User: The target is a 3D domain-containing protein from Candidatus Epulonipiscium sp., and the binder is a nanobody.
Target sequence: MVSSQITGEKLIQEAQNKIIERGTKSKNEIDGYTYAKALNVKATGYTPYDPGCNGITATGTQAKKGVIAVDPNVIPLGTKVYIPGYGKAVAEDVGGAIKGNKIDLCYTSKAEAYGWGVRNVTVYILND
Starting binder sequence: EVQLVESGGGLVQAGGSLRLSCVASGITLDGNVLAWYRQPPGNERDWVATIYERNTVYADSVKGRFTVSRDNAKNTLYLQMNSLEPEDTATYYCWDRDNKIWGQGTLVTVSS

Here is the predicted structure of the unmutated complex.
């Protein structure tokens, strides 16, 4: 049964190719990262060195570049994200003024935070 | 005066449960970022759990065993600790991030 064996191998290869093609064609990708969803938000910048700050996030980590403050009803704490113009980040902090589609980007200097200013950006929720 | 006072610590056998309380005076806890930390003997203070509004988040070592909650009417933060292990032995502190204050701590000892 040479033709049936050849047909079976051909079908397996075509199914594998289709799975690969569907993966690449349907993937949400930005700058080499795959993502599950994207959000448009207003983003500000802050530093952990303001008077009265102890530099510890809401989840007990050190506040540093790569930490963002979020509304946890919109972006759950612990969520890994990518933000063009800022980089990869983790939602580890919160603030009373950070509600809805607003985030606050942690910077290590006031010059960087002020240089960011206020921008509308896309937050890409990364696949894990 | 402004203070946080923890209570409910004590000696408990492994597998047991304890409920810690943190009562605030001079401030209100409503709307604040509130957390529990613990300091094992001879070690640094480690984050345990945070509550902010209705959102809770836990350190991996306590997920599924500990539950943080609060009662705004009693101005009290709680930590329910179940399935306690000897590694949970520590002084437990409550923390109000917004007011930048710590409680005095309550000792929990879990024996094997």
């Amino acid at each position: 049964m040479v033709s049936s064996q050849i047909t079976g191998e051909k079908l397996i290869q075509e199914a594998q190719n289709k799975i690969i093609e569907r993966g690449t064609k349907s993937k949400n990708e930005i700058d080499g990262y795959t993502y599950a969803k994207a959000l448009n938000v207003k983003a500000t910048g802050y530093t952990p060195y303001d008077p009265g700050c102890n530099g510890i996030t809401a989840t007990g980590t050190q506040a540093k570049k790569g930490v963002i403050a979020v509304d946890p009803n919109v972006i759950p704490l612990g969520t890994k994200v990518y933000i063009p113009g800022y980089g990869k980040a983790v939602a580890e902090d919160v603030g009373g003024a950070i509600k809805g589609n607003k985030i606050d980007l942690c910077y290590t200097s006031k010059a960087e935070a002020y240089g960011w200013g206020v921008r509308n950006v896309t937050v890409y929720i990364l696949n894990d | 005066e402004v203070q946080l006072v923890e209570s409910g610590g004590g000696l408990v056998q492994a597998g047991g449960s304890l409920r810690l309380s943190c009562v605030a005076s001079g401030i209100t806890l409503d709307g604040n970022v509130l957390a529990w930390y613990r300091q094992p003997p001879g070690n640094e203070r480690d984050w345990v759990a945070t509550i902010y509004e209705r959102n809770t988040v836990y350190a991996d070592s306590v997920k599924g065993r500990f539950t943080v909650s609060r009662d705004n009417a009693k101005n009290t933060l709680y930590l329910q600790m179940n399935s306690l292990e000897p590694e949970d032995t520590a002084t437990y502190y409550c923390w109000d991030r917004d007011n930048k204050i710590w409680g005095q701590g309550t000792l929990v000892t879990v024996s094997s």
What kind of surface is the binder facing?

Model: A small bacterial protein domain, possibly one domain of a longer chain, presenting mostly loops. The starting nanobody sits over the target's I56, A58, T59 and G60, then P72, N73 and L77, then the stretch from D93 to K99. That surface is largely small and greasy, with a negative charge at D93 and a positive one at K99. All structures and binding outcomes discussed here are computed; none has been measured. Numbering simply runs along each chain.

User: Take the binder's R97, in CDR3. If R to H were made at position 97, would you call the result a stronger or weaker binder?

Model: R97 forms a salt bridge with the target's D93. The variant is predicted to be much weaker, so the starting design stays the best so far. The model gives no trustworthy placement for H97. Histidine is smaller and mostly uncharged at neutral pH, so it probably pairs less well with an acid.

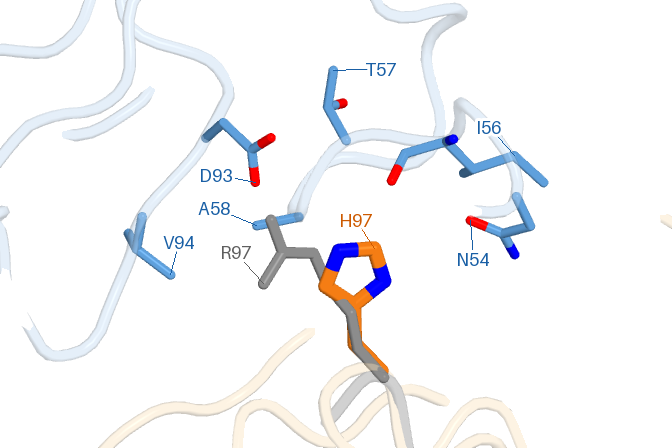
R to H at position 97, laid onto the earlier design's pose: old side chain gray, new one orange, and target residues including D93 and V94 in blue. In every panel, a dashed line is a polar contact in that particular model; only those that persist from model to model count as bonds in the text.

User: Hypothetically, would E to D at position 53, in CDR2, make this binder worse at binding the target or better?

Model: E53 forms a salt bridge with the target's K99. Worse, by a clear margin, is the prediction, and the swap is dropped. D53 has no reliable modelled position. Aspartate keeps the negative charge but is shorter, so it may not reach the lysine as well.

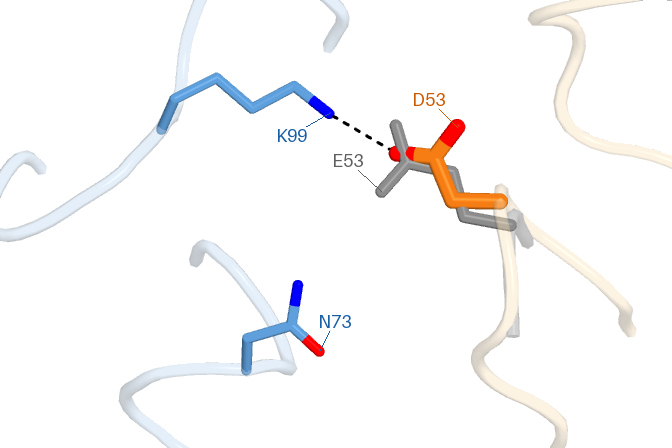
E to D at position 53, with the target's N73 and K99 drawn.

User: Would W to T at position 95, in CDR3, make the binder better?

Model: W95 rests against the target's I56. Probably not; the variant is predicted to be plainly worse, and W95 stays. T95 can't be placed with confidence. Threonine is much smaller and has no aromatic ring, so it likely gives up greasy contact area.

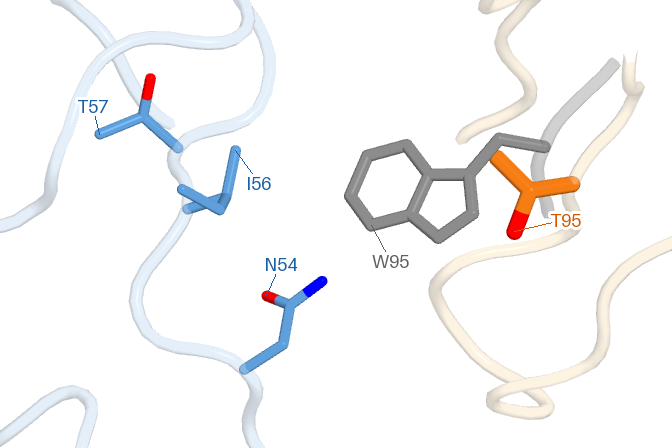
W to T at position 95, with the target's N54, I56 and T57 drawn.

User: Comment on whether V to I at position 33, in CDR1, favours or disfavours binding to the target.

Model: V33 lies against the target's A58. The swap is predicted to disfavour binding strongly, so valine is kept. No dependable pose emerges for I33. Isoleucine is just slightly larger and equally greasy, so crowding is a possible cause, though the contacts don't settle it.

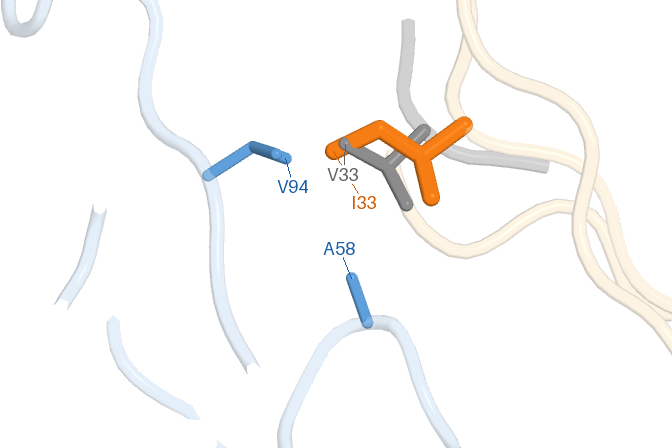
V to I at position 33, with the target's A58 and V94 drawn.

User: Determine whether the variant with D to E at position 30, also in CDR1, retains, exceeds, or falls short of the binding of the best design so far.

Model: D30 has no lasting contact with the target. The variant is predicted to retain the binding, about level with before, and the starting design remains the reference. E30 finds no steady partner on the target either. With the charge unchanged and nothing touched, there is little reason to expect a difference.

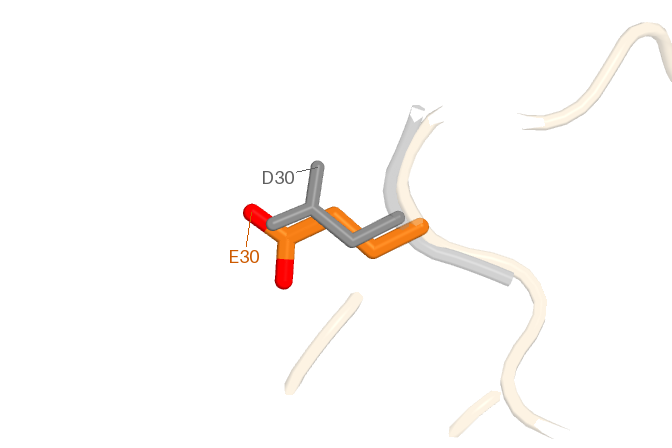
D to E at position 30, where no target residue is close enough to be drawn.

User: If Y to F at position 52 went into the binder, would the complex with the target be more or less stable?

Model: Y52, in CDR2, packs against the target's P72 and V94 and hydrogen-bonds to its K99. The complex is predicted to be far less stable, so tyrosine stays. F52 has no confident placement. Phenylalanine keeps the ring but lacks the hydroxyl, so losing the bond to K99 is a likely part of the cost in this design.

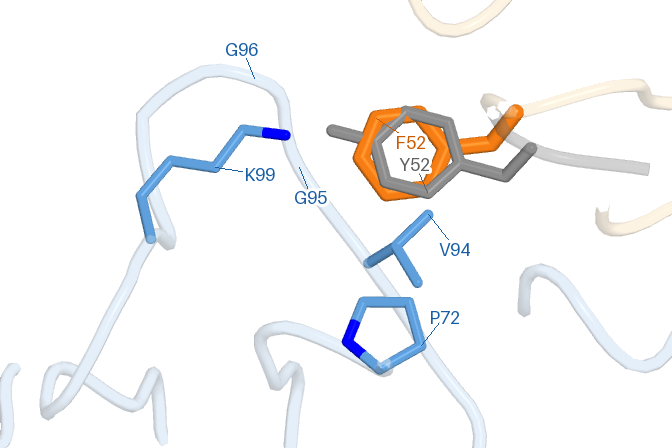
Y to F at position 52, with the target's P72, V94, G95, G96 and K99 drawn.

User: Back to R97 and its salt bridge with the target's D93. If R to W were made there, would you call the result a stronger or weaker binder?

Model: Weaker, and by a large predicted margin; arginine is retained. The model can't settle W97 into a believable position. Tryptophan is big but uncharged, so it can't replace the salt bridge, which probably matters here.

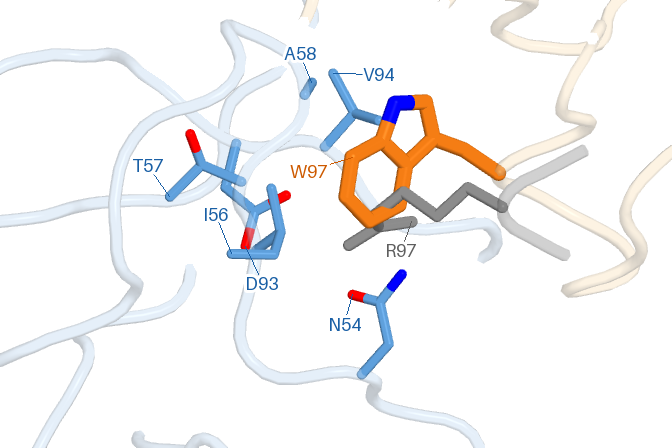
R to W at position 97, with target residues including I56, A58, D93 and V94 drawn.

User: Hypothetically, would V to F at position 57, in CDR2, make this binder worse at binding the target or better?

Model: V57 packs on the target's T59 and L77. Better, and by a large predicted margin, so F57 is carried forward in a new best design. F57 touches the same two residues, but the whole pose shifts. V33 moves from the target's A58 to G95, Y37 reaches C53, and W47 reaches I56; N55 loses its packing on P72, and W95 loses I56. The larger aromatic side chain probably fills this greasy patch better, though the shift makes it hard to say how much comes from F57 itself.

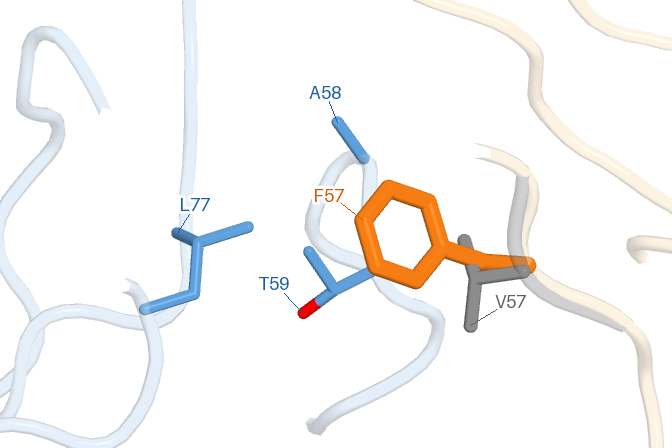
V to F at position 57, with the old binder laid onto the new pose and the target's A58, T59 and L77 drawn.

User: With F57 in place, would R to K at position 97 make the binder better?

Model: In this pose R97 packs on the target's A58, bridges to D93 and hydrogen-bonds to the backbone of V94. Probably not; it looks far worse in the prediction, and R97 stays. Yet K97 keeps all three contacts. The changes are nearby: Y37 trades C53 for N54, and W95 loses its packing on D50 and C53 while gaining a hydrogen bond to the backbone of G52. The lost tryptophan packing may contribute, but the contacts don't fully explain so large a drop.

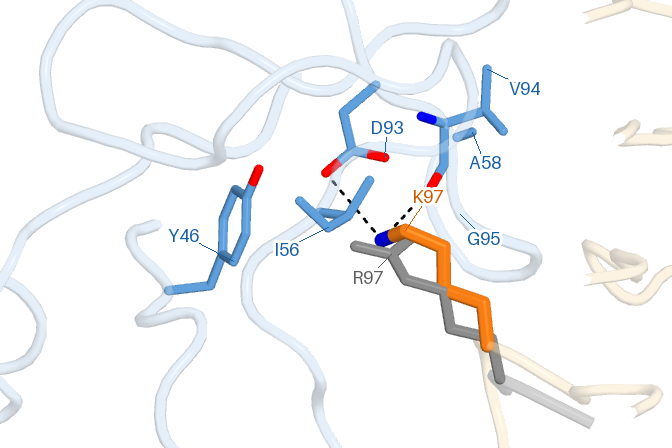
R to K at position 97, with the target's Y46, I56, A58, D93, V94 and G95 drawn.

User: Comment on whether Y to K at position 52 favours or disfavours binding to the target.

Model: Y52 now packs on the target's P72, V94 and G96. The swap is predicted to disfavour binding strongly, and it is not kept. K52 has no modelled position worth trusting. Lysine replaces a flat aromatic ring with a flexible charged chain, probably a poor match for this greasy surface.

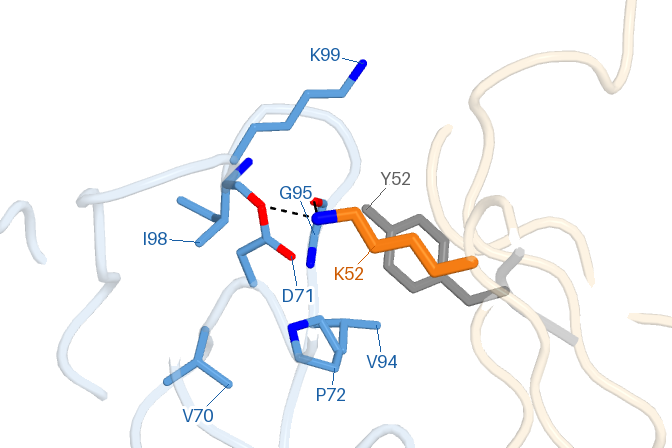
Y to K at position 52, with target residues including P72, V94, G95 and K99 drawn.

User: Determine whether the variant with Y to L at position 52 retains, exceeds, or falls short of the binding of the best design so far.

Model: The tyrosine's contacts are the same three, P72, V94 and G96. The variant is predicted to fall far short, so Y52 remains. L52 keeps only V94, and the pose shifts: W47 loses I56 and W95 loses D50, while K100 gains packing on G52 and C53. Leucine is greasy but has no ring, so it likely covers less of the surface.

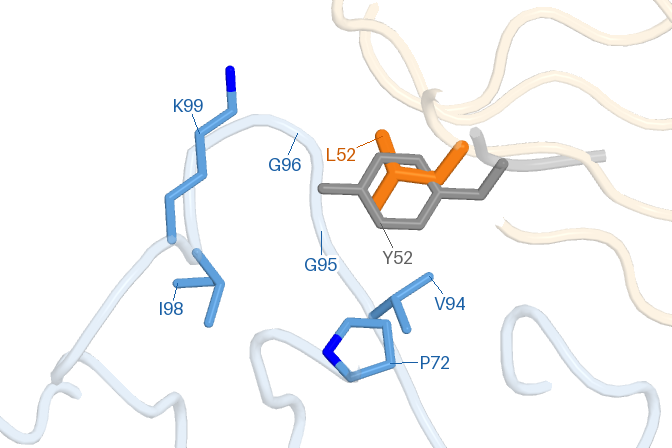
Y to L at position 52, with the target's P72, V94, G95, G96, I98 and K99 drawn.

User: If T to I at position 50, in CDR2, went into the binder, would the complex with the target be more or less stable?

Model: T50 packs on the target's A58 and its side chain hydrogen-bonds to that residue's backbone. Much less stable, according to the prediction, so threonine stays. I50 gets no reliable pose. Isoleucine has no hydroxyl, so that hydrogen bond can't form, which probably hurts.

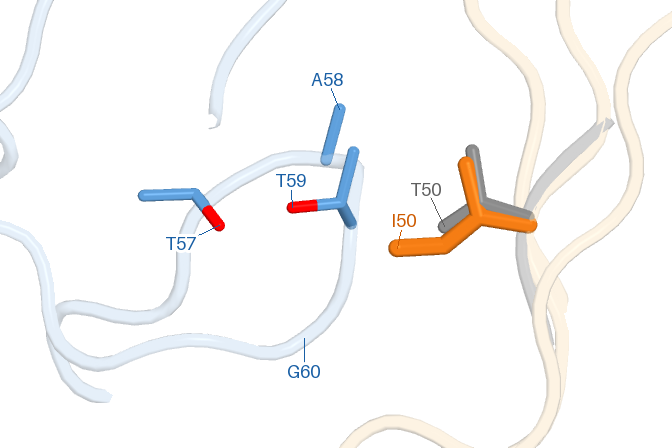
T to I at position 50, laid onto the earlier design's pose, with the target's T57, A58, T59 and G60 drawn.

User: If R to Q were made at position 97, where arginine touches the target's A58, D93 and V94, would you call the result a stronger or weaker binder?

Model: Much weaker, as predicted, and R97 is kept again. Q97 can't be positioned with any certainty. Glutamine is polar but neutral, so it can't form the salt bridge with D93. The lysine result suggests that charge is needed here but not sufficient.

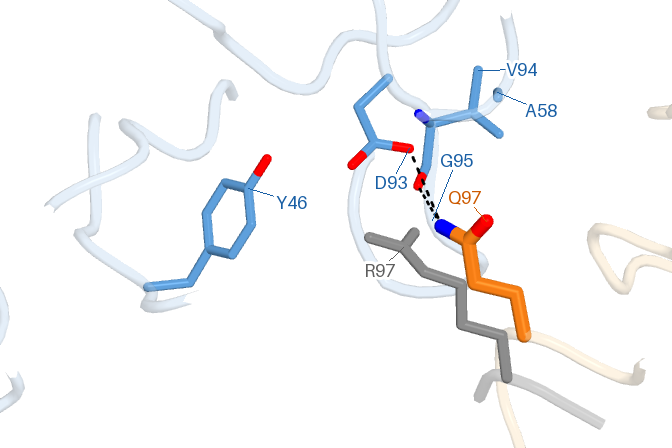
R to Q at position 97, with the target's Y46, A58, D93, V94 and G95 drawn.

User: Hypothetically, would F to Y at position 57 make this binder worse at binding the target or better?

Model: F57 packs on the target's T59 and L77. Worse, and heavily so in the prediction; phenylalanine stays. The model finds no firm placement for Y57. The ring is retained, so the added polar hydroxyl is the likely problem in a mostly greasy spot.

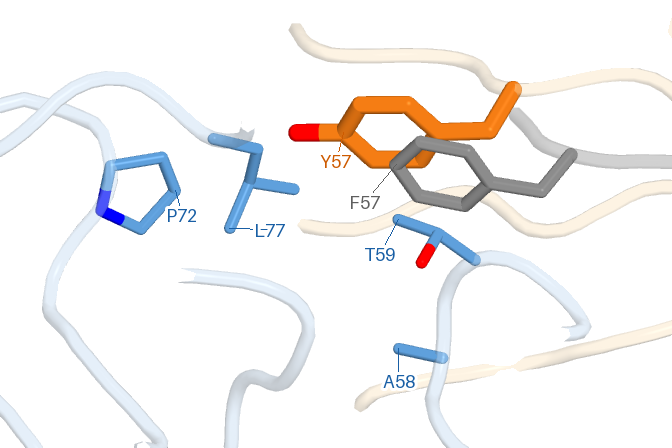
F to Y at position 57, with the target's A58, T59, P72 and L77 drawn.

User: Would K to L at position 100, in CDR3, make the binder better?

Model: K100 packs on the target's D50 and forms a salt bridge with it. Probably not; the variant looks far worse in the prediction, and lysine stays. L100 has no credible modelled pose. Leucine carries no charge, so it leaves the target's acid without its partner.

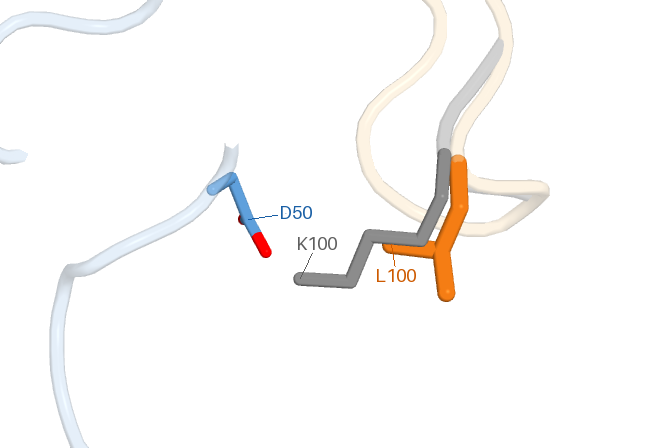
K to L at position 100, laid onto the earlier design's pose, with the target's D50 drawn.

User: Comment on whether F to L at position 57 favours or disfavours binding to the target.

Model: This again concerns the packing on the target's T59 and L77. The swap is predicted to disfavour binding strongly, so F57 holds its place. L57 isn't placed confidently. Leucine is greasy but smaller and not aromatic, so greasiness alone is probably not enough here.

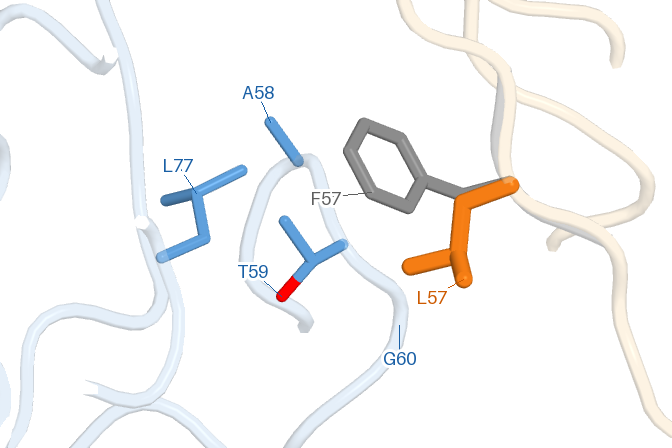
F to L at position 57, laid onto the earlier design's pose, with the target's A58, T59, G60 and L77 drawn.

User: Determine whether the variant with N to W at position 55, in CDR2, retains, exceeds, or falls short of the binding of the best design so far.

Model: N55 makes only marginal contact with the target's P72. The variant is predicted to exceed it, by a clear margin, so W55 joins F57 in the new best design. W55 packs properly on P72, and the neighbouring E53 gains a hydrogen bond to the target's N73. A large aromatic ring generally sits well against proline, which likely helps.

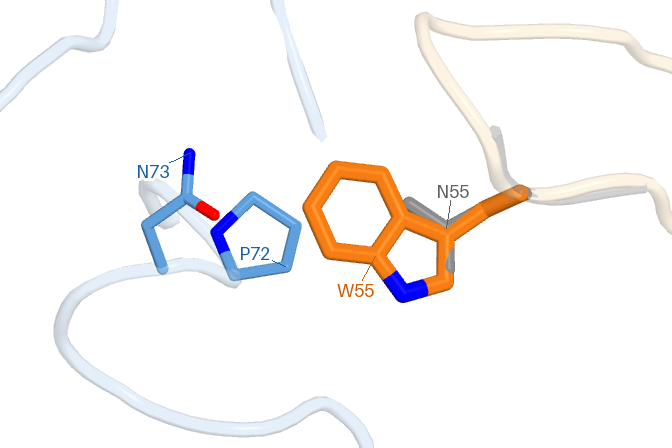
N to W at position 55, with the target's P72 and N73 drawn.

User: With W55 and F57 both present, if Y to F at position 52 went into the binder, would the complex with the target be more or less stable?

Model: Y52 packs on the target's P72 and V94 here, with no hydrogen bond to K99. About equally stable is the prediction, so the best design so far is unchanged. F52 packs on V94 and G95. The same swap was costly in the starting design, where the hydroxyl did bond to K99; without that bond, it probably has less to lose.

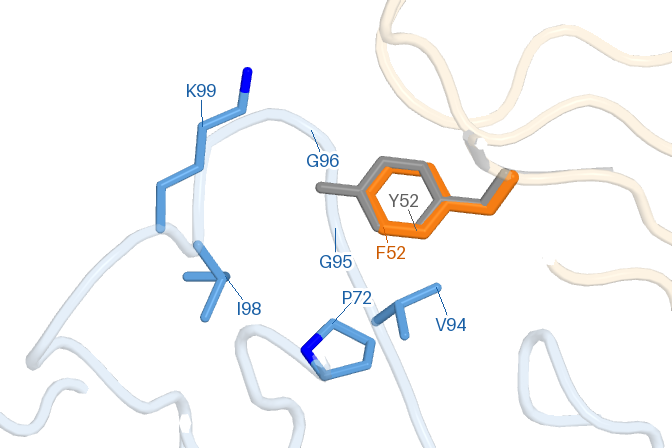
Y to F at position 52 in the later design, with the target's P72, V94, G95, G96, I98 and K99 drawn.

User: If R to L were made at position 54, in CDR2, would you call the result a stronger or weaker binder?

Model: R54 hydrogen-bonds to the target's N73. Neither; the prediction is comparable to before, and R54 stays. L54 has no steady contact with the target. That hydrogen bond therefore seems to add little to the predicted binding.

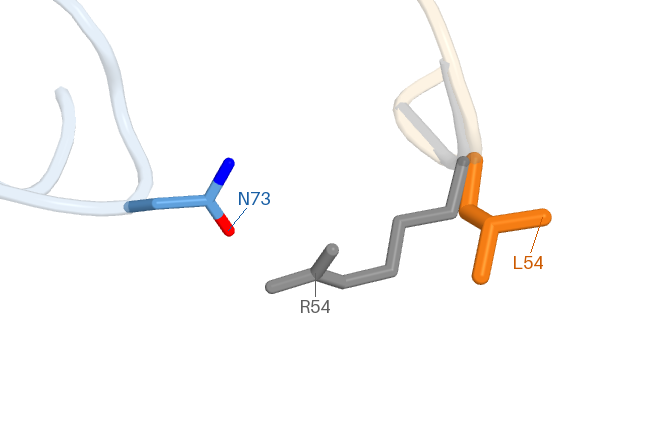
R to L at position 54, with the target's N73 drawn.

User: Which design comes out on top overall?

Model: The one carrying V to F at position 57 and N to W at position 55, predicted to bind far better than the start.
Final binder sequence: EVQLVESGGGLVQAGGSLRLSCVASGITLDGNVLAWYRQPPGNERDWVATIYERWTFYADSVKGRFTVSRDNAKNTLYLQMNSLEPEDTATYYCWDRDNKIWGQGTLVTVSS

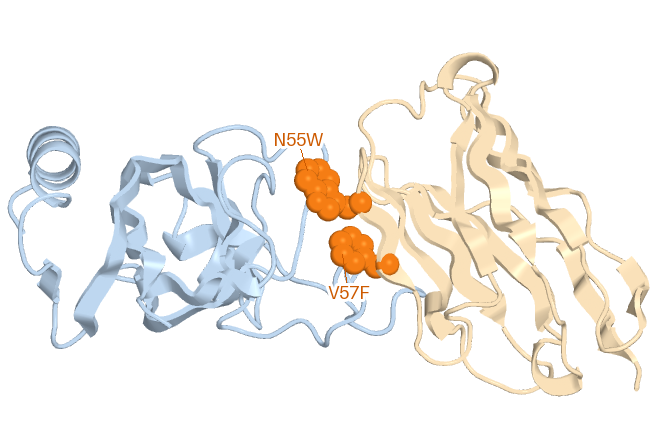
The whole final complex, with the target pale blue, the binder pale orange, and the side chains that differ from the start shown as orange spheres.

User: So what does this target want from a binder?

Model: The predictions favor well-placed charges around a greasy, aromatic centre. At position 97 they favor arginine, facing the target's D93: histidine, tryptophan and glutamine all fall far behind, and so does lysine, despite keeping the charge. At position 100 they favor lysine opposite D50, with leucine the only alternative tried.

In CDR2, position 57 favors phenylalanine against T59 and L77, over valine, leucine and tyrosine. Position 55 favors tryptophan on P72 over asparagine. Position 52 favors an aromatic ring near V94; whether it needs tyrosine's hydroxyl depends on the surrounding design. Threonine at position 50 suits the backbone of A58, judging by one swap to isoleucine.

Valine at 33, glutamate at 53 and tryptophan at 95 also look worth keeping, but each was tested against one alternative, and only in the starting design, before the pose shifted. Positions 30 and 54 appear more tolerant, on one swap each.

What the predictions advise against is removing the charge at 97 or 100, giving up the ring at 52 or 57, adding a hydroxyl at 57, or assuming that a close chemical relative will do. Keeping the listed contacts is no guarantee either, as lysine at 97 shows.